Minibinder variants against the flagellar secretion chaperone FliS

The target is the flagellar secretion chaperone FliS from Paenibacillaceae.

Target sequence: MAMPNAYQSYQKNKYETASPHRLTLMLYNGAVQFAERAHKAIQSGSLEDTNKYIQKVQDIIYELMTSLNEPEGGELARNLKNIYVYLIDRLVQANIKKNADYVEEVIRHLKELQSAWEQIGKEVSLG

Starting binder, the first reference: VDFAKLSRKEAYRELVRYYAILQEIGRRAGDDEELREAVRFGLLIFMALVHYYDQHAPGPGDEEADALLRELAEVGARIVERVRAVAAR

Computed backbone of the complex, before any changes:
């Protein structure tokens, strides 16, 4: 029996109206988990698993991107979108070249984004 | 700055201003790795603040959204102060 990962939890909780902050944490956690699996798949030479897990990371990043709206002034939302676009491109290159270093870079960025998101929970009065 | 009195537009403008201040600090950091890391993480926090605000899907005249944006602007000011403290050491 496969253990649920953070993305599976996100999908269930999305219909059960968990807080927006918690949902985004689940997305970052799931993206990191799939990226770590993609890294392992590349190193073990599994082309099928590499394609599968890279696509899952990209799907999660796309979900993060589509939750952005550009309020007045828009620059900050645009800059975050540019980071996500960069990560999607790195994952394309990782899959084309079967090079785990590109995935390792993506993991580092995802963990930094996750850490920044966690910091907001400490700064804002989340009810 | 009196954050409690800011309009939505003013509060968002403050966030953009603080973000620009962090960028300028980063441009001037040179080889100071501690400062560069503090700026980079601060910029990520600002991007996350905007993402958090967007998730609350504010509508016109939404007082809850205005209060949230004022709170986020105040958080932004605190982040700038922490990074400035690193620069001043």

All structures and binding outcomes here are computed predictions, not measurements.

Variant 1. If Tyr12→His and Ala48→Tyr are made in the binder, binding is likely to be far poorer. In the reference, Tyr12 on helix 1 rests against target Gly73, and Ala48 on helix 2 sits against target Trp117 and Ile120. The variant has no reliable bound structure. Tyrosine may crowd position 48, but the two effects cannot be separated.

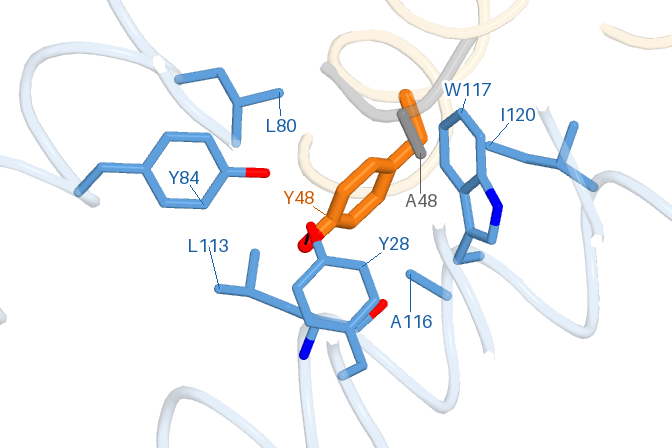
Ala48→Tyr, with the old side chain gray, the new one orange, and target residues including Trp117 and Ile120 blue. Here and below, any dashes link polar atoms that lie close in one sampled model; only those that persist from model to model count as bonds in the text.

Variant 2. Once Tyr12→Arg is introduced, the binder is predicted to be neither tighter nor weaker. The tyrosine's contact with target Gly73 gives way to an arginine that only grazes target Glu72, while binder Phe41 picks up target Gln119. The ring at position 12 appears dispensable. The reference is unchanged.

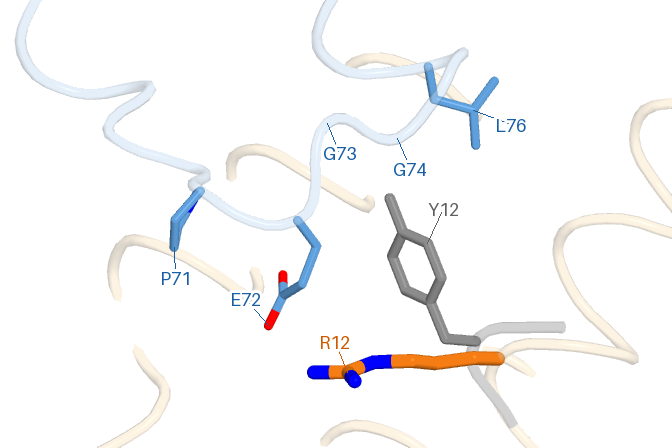
Tyr12→Arg beside target Glu72 and Gly73.

Variant 3. The Tyr19→Thr, Tyr52→Gly variant is expected to lose much of its affinity. Tyr19 on helix 1 lies against target Glu75 and Leu76 and hydrogen bonds to target Asn79. Tyr52 on helix 2 spans target His21, Trp117, Ile120, Val124 and Leu126. With both rings gone, the binder cannot be placed with confidence, and either loss could be responsible.

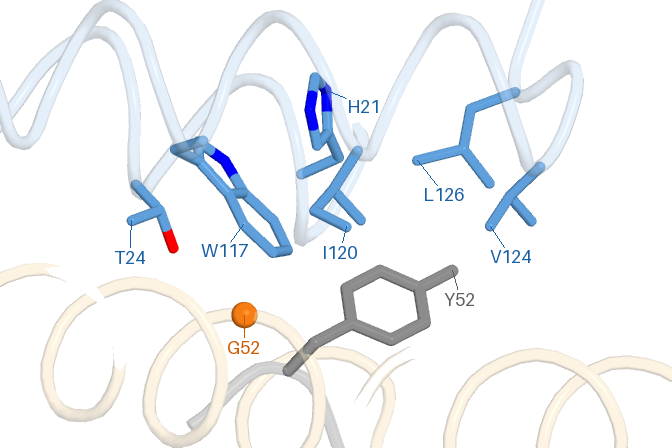
Tyr52→Gly among target His21, Trp117, Ile120 and Val124.

Variant 4. If Tyr52→Asp and Asp54→Gln are made, much poorer binding is likely. Asp54, also on helix 2, hydrogen bonds to the backbone of target Asn69 in the reference; the new contacts are uncertain. A carboxylate at position 52 plausibly suits the largely nonpolar patch around target Trp117 poorly, although this pair does not isolate it.

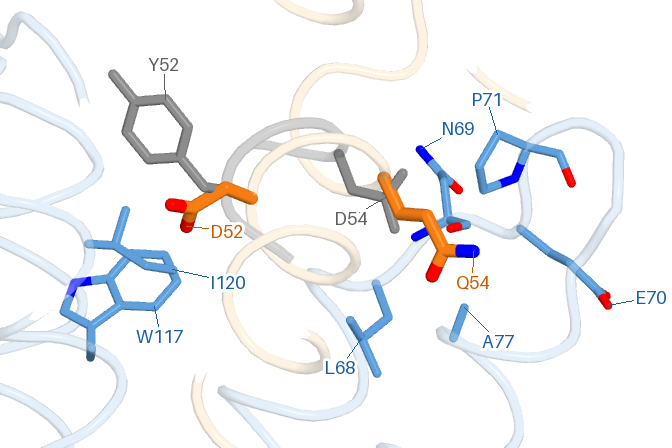
Tyr52→Asp and Asp54→Gln overlaid on the reference pose, with target Asn69, Trp117 and Ile120.

Variant 5. Once Leu44→Val and Tyr52→Ser are introduced, modelled binding becomes far weaker. Leu44 on helix 2 normally leans on target Glu112. Valine has less reach, and serine offers little of tyrosine's surface. Lost packing is a reasonable guess, but there is no dependable complex to check it against.

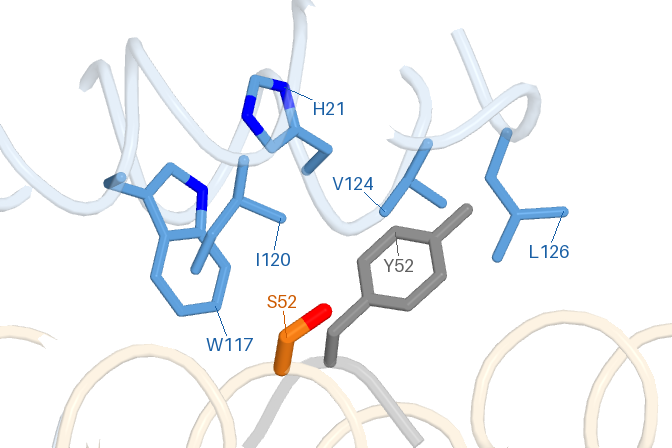
Tyr52→Ser with target His21, Trp117, Ile120 and Val124.

Variant 6. The Arg40→Glu variant is predicted to suffer a large loss of affinity. Arg40 on helix 2 forms a salt bridge with target Glu112, and after the charge reversal no convincing binding mode remains. The likely cause is an attraction replaced by repulsion between carboxylates.

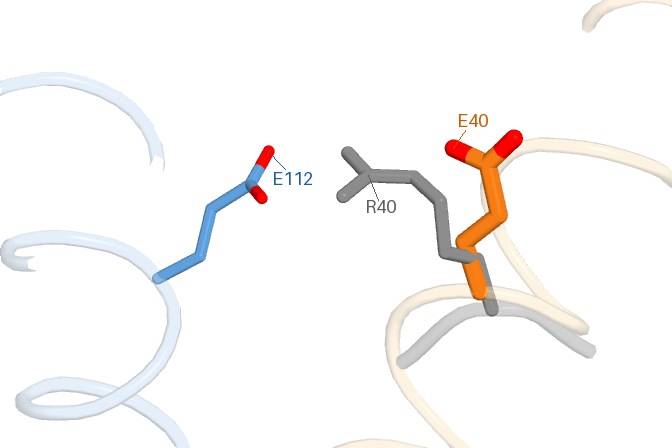
Arg40→Glu and target Glu112.

Variant 7. If Val75→Asn is made, binding is likely to be much poorer. Valine on helix 3 nestles against target Glu123, whereas the asparagine variant has no trustworthy placement. A polar amide may be a poor substitute for compact hydrocarbon against the glutamate's aliphatic stem.

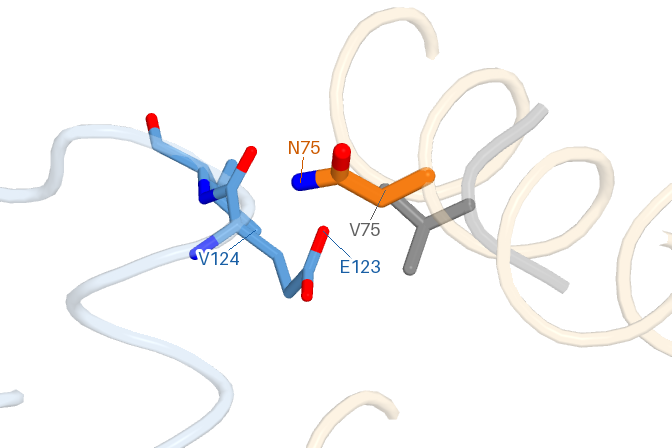
Val75→Asn near target Glu123 and Val124.

Variant 8. Once Lys9→Asn and Tyr19→Ile are introduced on helix 1, the binder is expected to become far weaker. Lys9 has no persistent target contact, while isoleucine cannot reproduce the hydrogen bond from Tyr19 to target Asn79. That makes position 19 a suspect, but the mutations come together and their bound arrangement is unresolved.

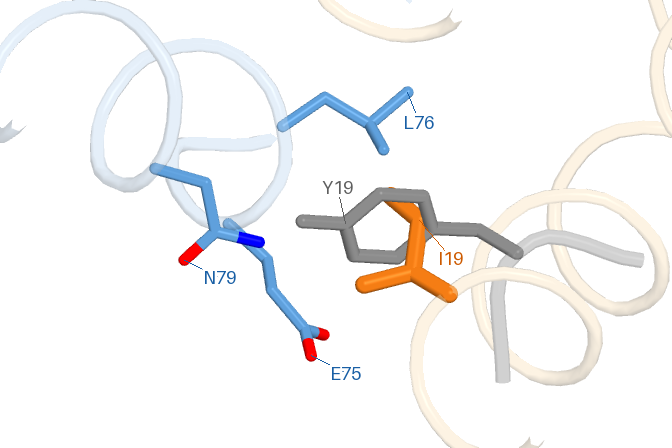
Tyr19→Ile beside target Glu75, Leu76 and Asn79.

Variant 9. The Phe41→Gln, Tyr52→Phe variant loses a great deal of predicted affinity. Phe41 on helix 2 covers target Ser115 and Ala116 in the reference. The variant gives up that ring and the hydroxyl at position 52, and it has no clear position on the target. Either change may matter, so phenylalanine is not established as a safe replacement for Tyr52.

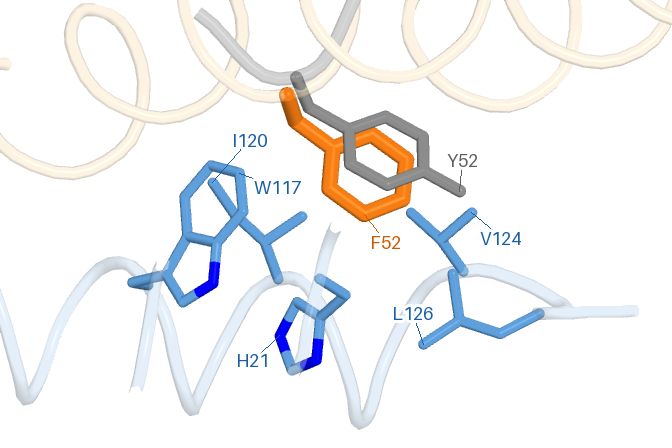
Tyr52→Phe among target His21, Trp117, Ile120 and Val124.

Variant 10. If Val75→Tyr is made, poorer binding is likely, though the drop is smaller than with asparagine. No reliable contacts can be assigned in place of valine's with target Glu123. Since both a small amide and a large ring fall short, the site may prefer a compact nonpolar side chain.

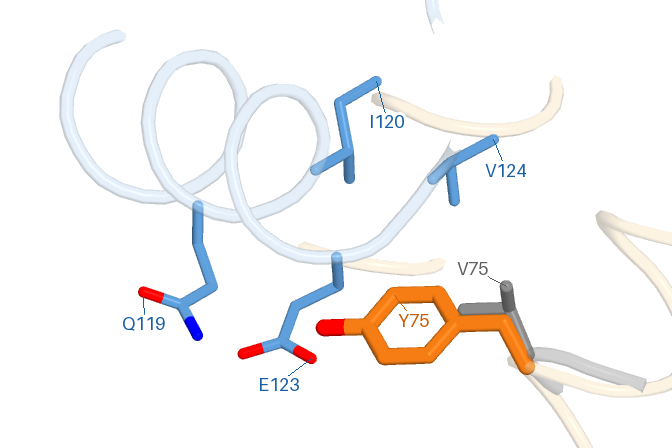
Val75→Tyr with target Gln119, Ile120, Glu123 and Val124.

Variant 11. Once Phe46→Ala and His51→Gln are introduced on helix 2, the binder is predicted to become far tighter. Ala46 only brushes target Leu76, which phenylalanine pressed against. Gln51 keeps histidine's packing with target Leu68, Leu80 and Trp117, but hydrogen bonds to target Tyr84 instead of Ser67. Binder Gln55 now bonds to that serine, binder Phe41 and His56 gain target Gln119 and His21 respectively, and binder Ala48 loses target Ile120. The flexible amide may fit this partly polar pocket better, though neither mutation is tested alone. Both carry forward into the new reference.

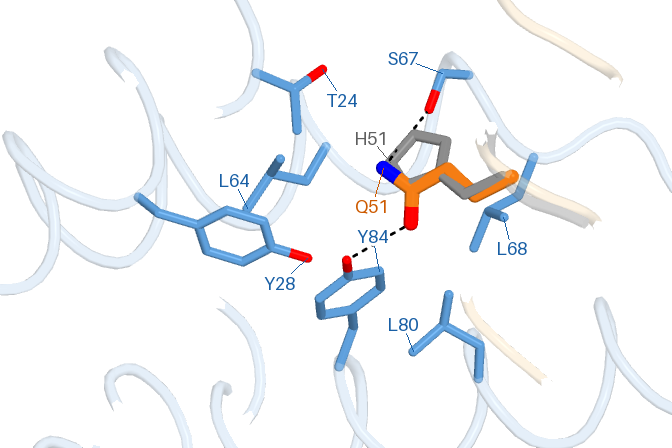
His51→Gln among target Ser67, Leu68, Leu80 and Tyr84.

Variant 12. The Leu15→Phe, Arg82→Asn variant is expected to lose affinity sharply. Leu15 on helix 1 makes only glancing contact with target Leu76, and Arg82 on helix 3 forms a salt bridge with target Glu123. Neutral asparagine cannot keep that charge pair, and phenylalanine adds bulk. The resulting complex is too uncertain to suggest which matters more.

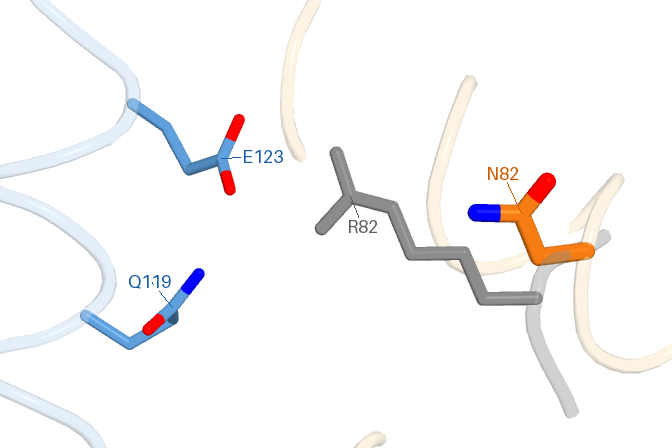
Arg82→Asn near target Gln119 and Glu123.

Variant 13. If Ile45→Ala is made, binding is likely to be far poorer. Isoleucine on helix 2 fits against target Ala116, Gln119 and Ile120, whereas alanine scarcely reaches Ala116 and Ile120. Binder Arg40 adds packing against target Glu112, but this apparently cannot make up for the missing hydrophobic bulk.

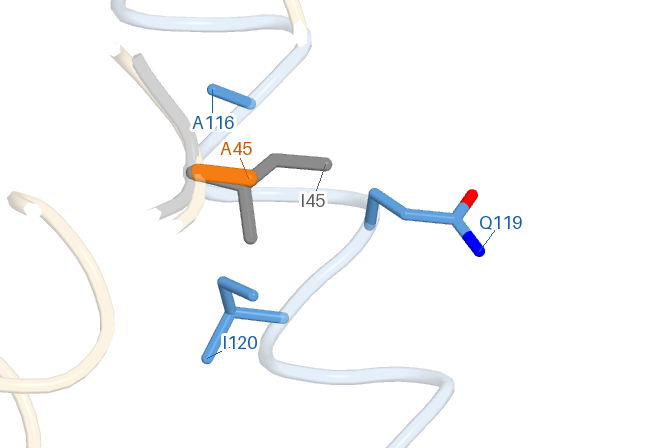
Ile45→Ala facing target Ala116, Gln119 and Ile120.

Variant 14. Once Leu44→Val and Val75→Lys are introduced, computed binding becomes much weaker. The original side chains rest on target Glu112 and Glu123 respectively, and their replacements cannot be reliably located. Lysine could in principle pair with the latter glutamate, but no benefit is evident. As in variant 5, the share due to Val44 is unknown.

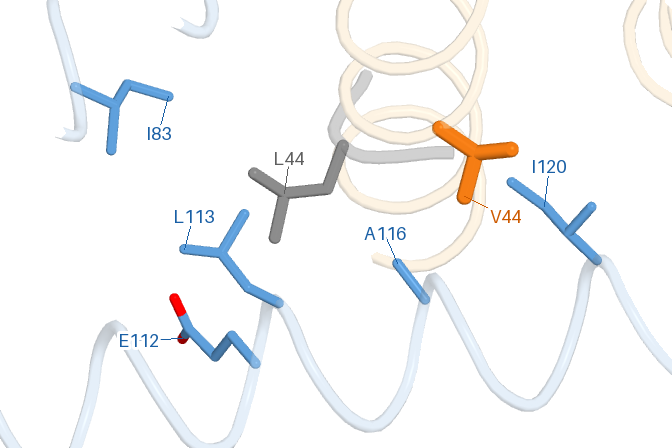
Leu44→Val overlaid on the reference pose, with target Ile83, Glu112, Leu113 and Ala116.

Variant 15. The His56→Tyr variant is predicted to lose much of its affinity. At this helix 2 position, both rings lie against target Pro20 and His21. Binder Gln55 loses contact with target Pro20, while binder Glu71 gains contact with target Val124. These small shifts do not explain so large a drop.

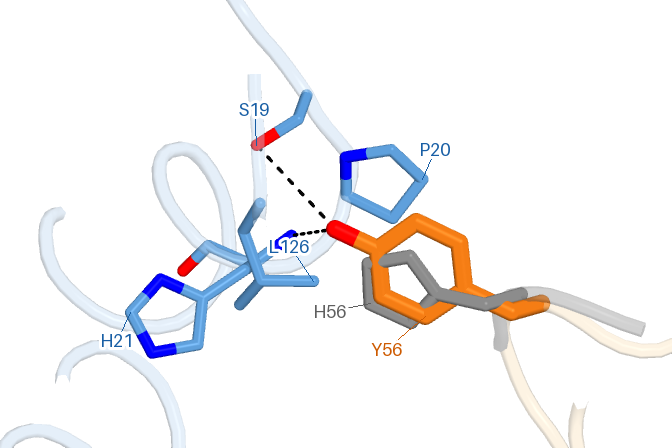
His56→Tyr beside target Pro20 and His21.

Variant 16. If Asp54→Gln is made alone, binding is likely to be better. Glutamine keeps the hydrogen bond to the backbone of target Asn69 and also packs against that loop residue, probably helped by its extra length. Binder Gln51 gains a hydrogen bond to the backbone of target Leu64. This points to Tyr52→Asp as the liability in variant 4, although the background differs. Gln54 joins the reference.

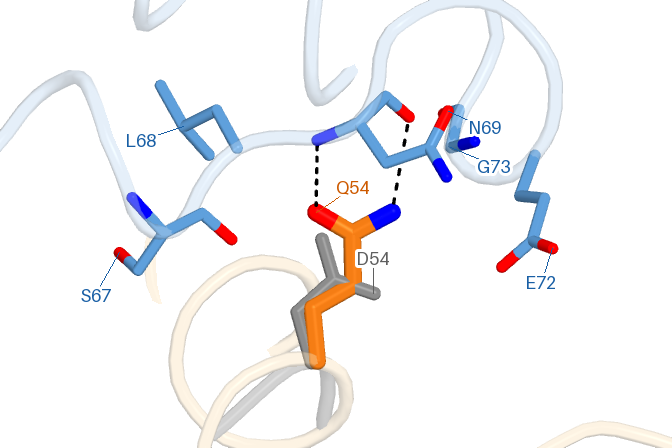
Asp54→Gln with target Leu68, Asn69 and Glu72.

Variant 17. Once Ala48→Leu and Pro60→Met are introduced, the binder is predicted to become tighter. Alanine touches only target Trp117, while leucine also reaches target Leu80, Leu113 and Ala116. Position 60, in a binder loop, has no lasting target contact before or after. Binder Val16 gains target Leu76, and binder Gln51 exchanges hydrogen bonds with target Ser67 and the Leu64 backbone for one with target Tyr28. Filling a hydrophobic pocket is a plausible explanation, but a loop effect cannot be excluded. Both mutations are kept.

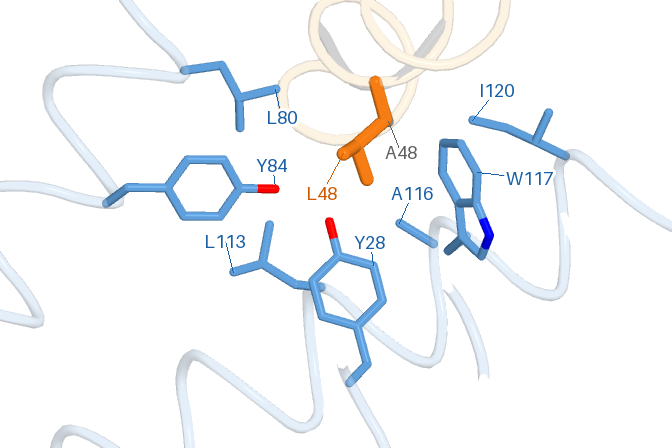
Ala48→Leu among target Leu80, Leu113, Ala116 and Trp117.

The best design overall is variant 17, with predicted binding far better than that of the start. It carries Phe46→Ala, Ala48→Leu, His51→Gln, Asp54→Gln and Pro60→Met, and its interface is modelled with confidence.

Final sequence: VDFAKLSRKEAYRELVRYYAILQEIGRRAGDDEELREAVRFGLLIAMLLVQYYQQHAPGMGDEEADALLRELAEVGARIVERVRAVAAR

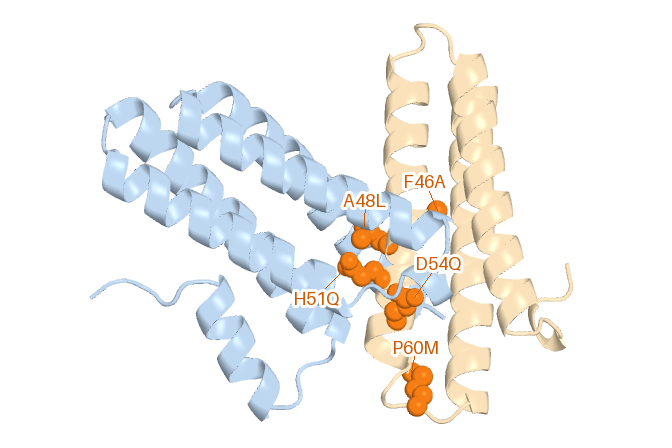
The final complex, with the target pale blue, the binder pale orange and side chains that differ from the start as orange spheres.

The predictions favor a binder whose helix 2 lays substantial nonpolar side chains against target Leu80, Leu113, Ala116, Trp117 and Ile120. Binder Ile45 has the most direct support. Leucine at 48 and tyrosine at 52 are supported by paired mutations only, with every variant that replaces Tyr52 faring far worse. Binder Phe41, Leu44 and Met47 extend this surface, and Tyr19 engages target Leu76 and Asn79. Rings at binder positions 12 and 46 appear unnecessary.

At the polar sites, the predictions favor glutamines at binder positions 51 and 54, the first reaching target Tyr28 and Tyr84 and the second target Asn69 and Glu72. They also favor keeping binder Arg40 opposite target Glu112, and Val75 against target Glu123, alongside the salt bridges from binder Arg78 and Arg82. The clearest changes to avoid in the binder are a negative charge at 40, truncation at 45, tyrosine at 56, and asparagine or tyrosine at 75.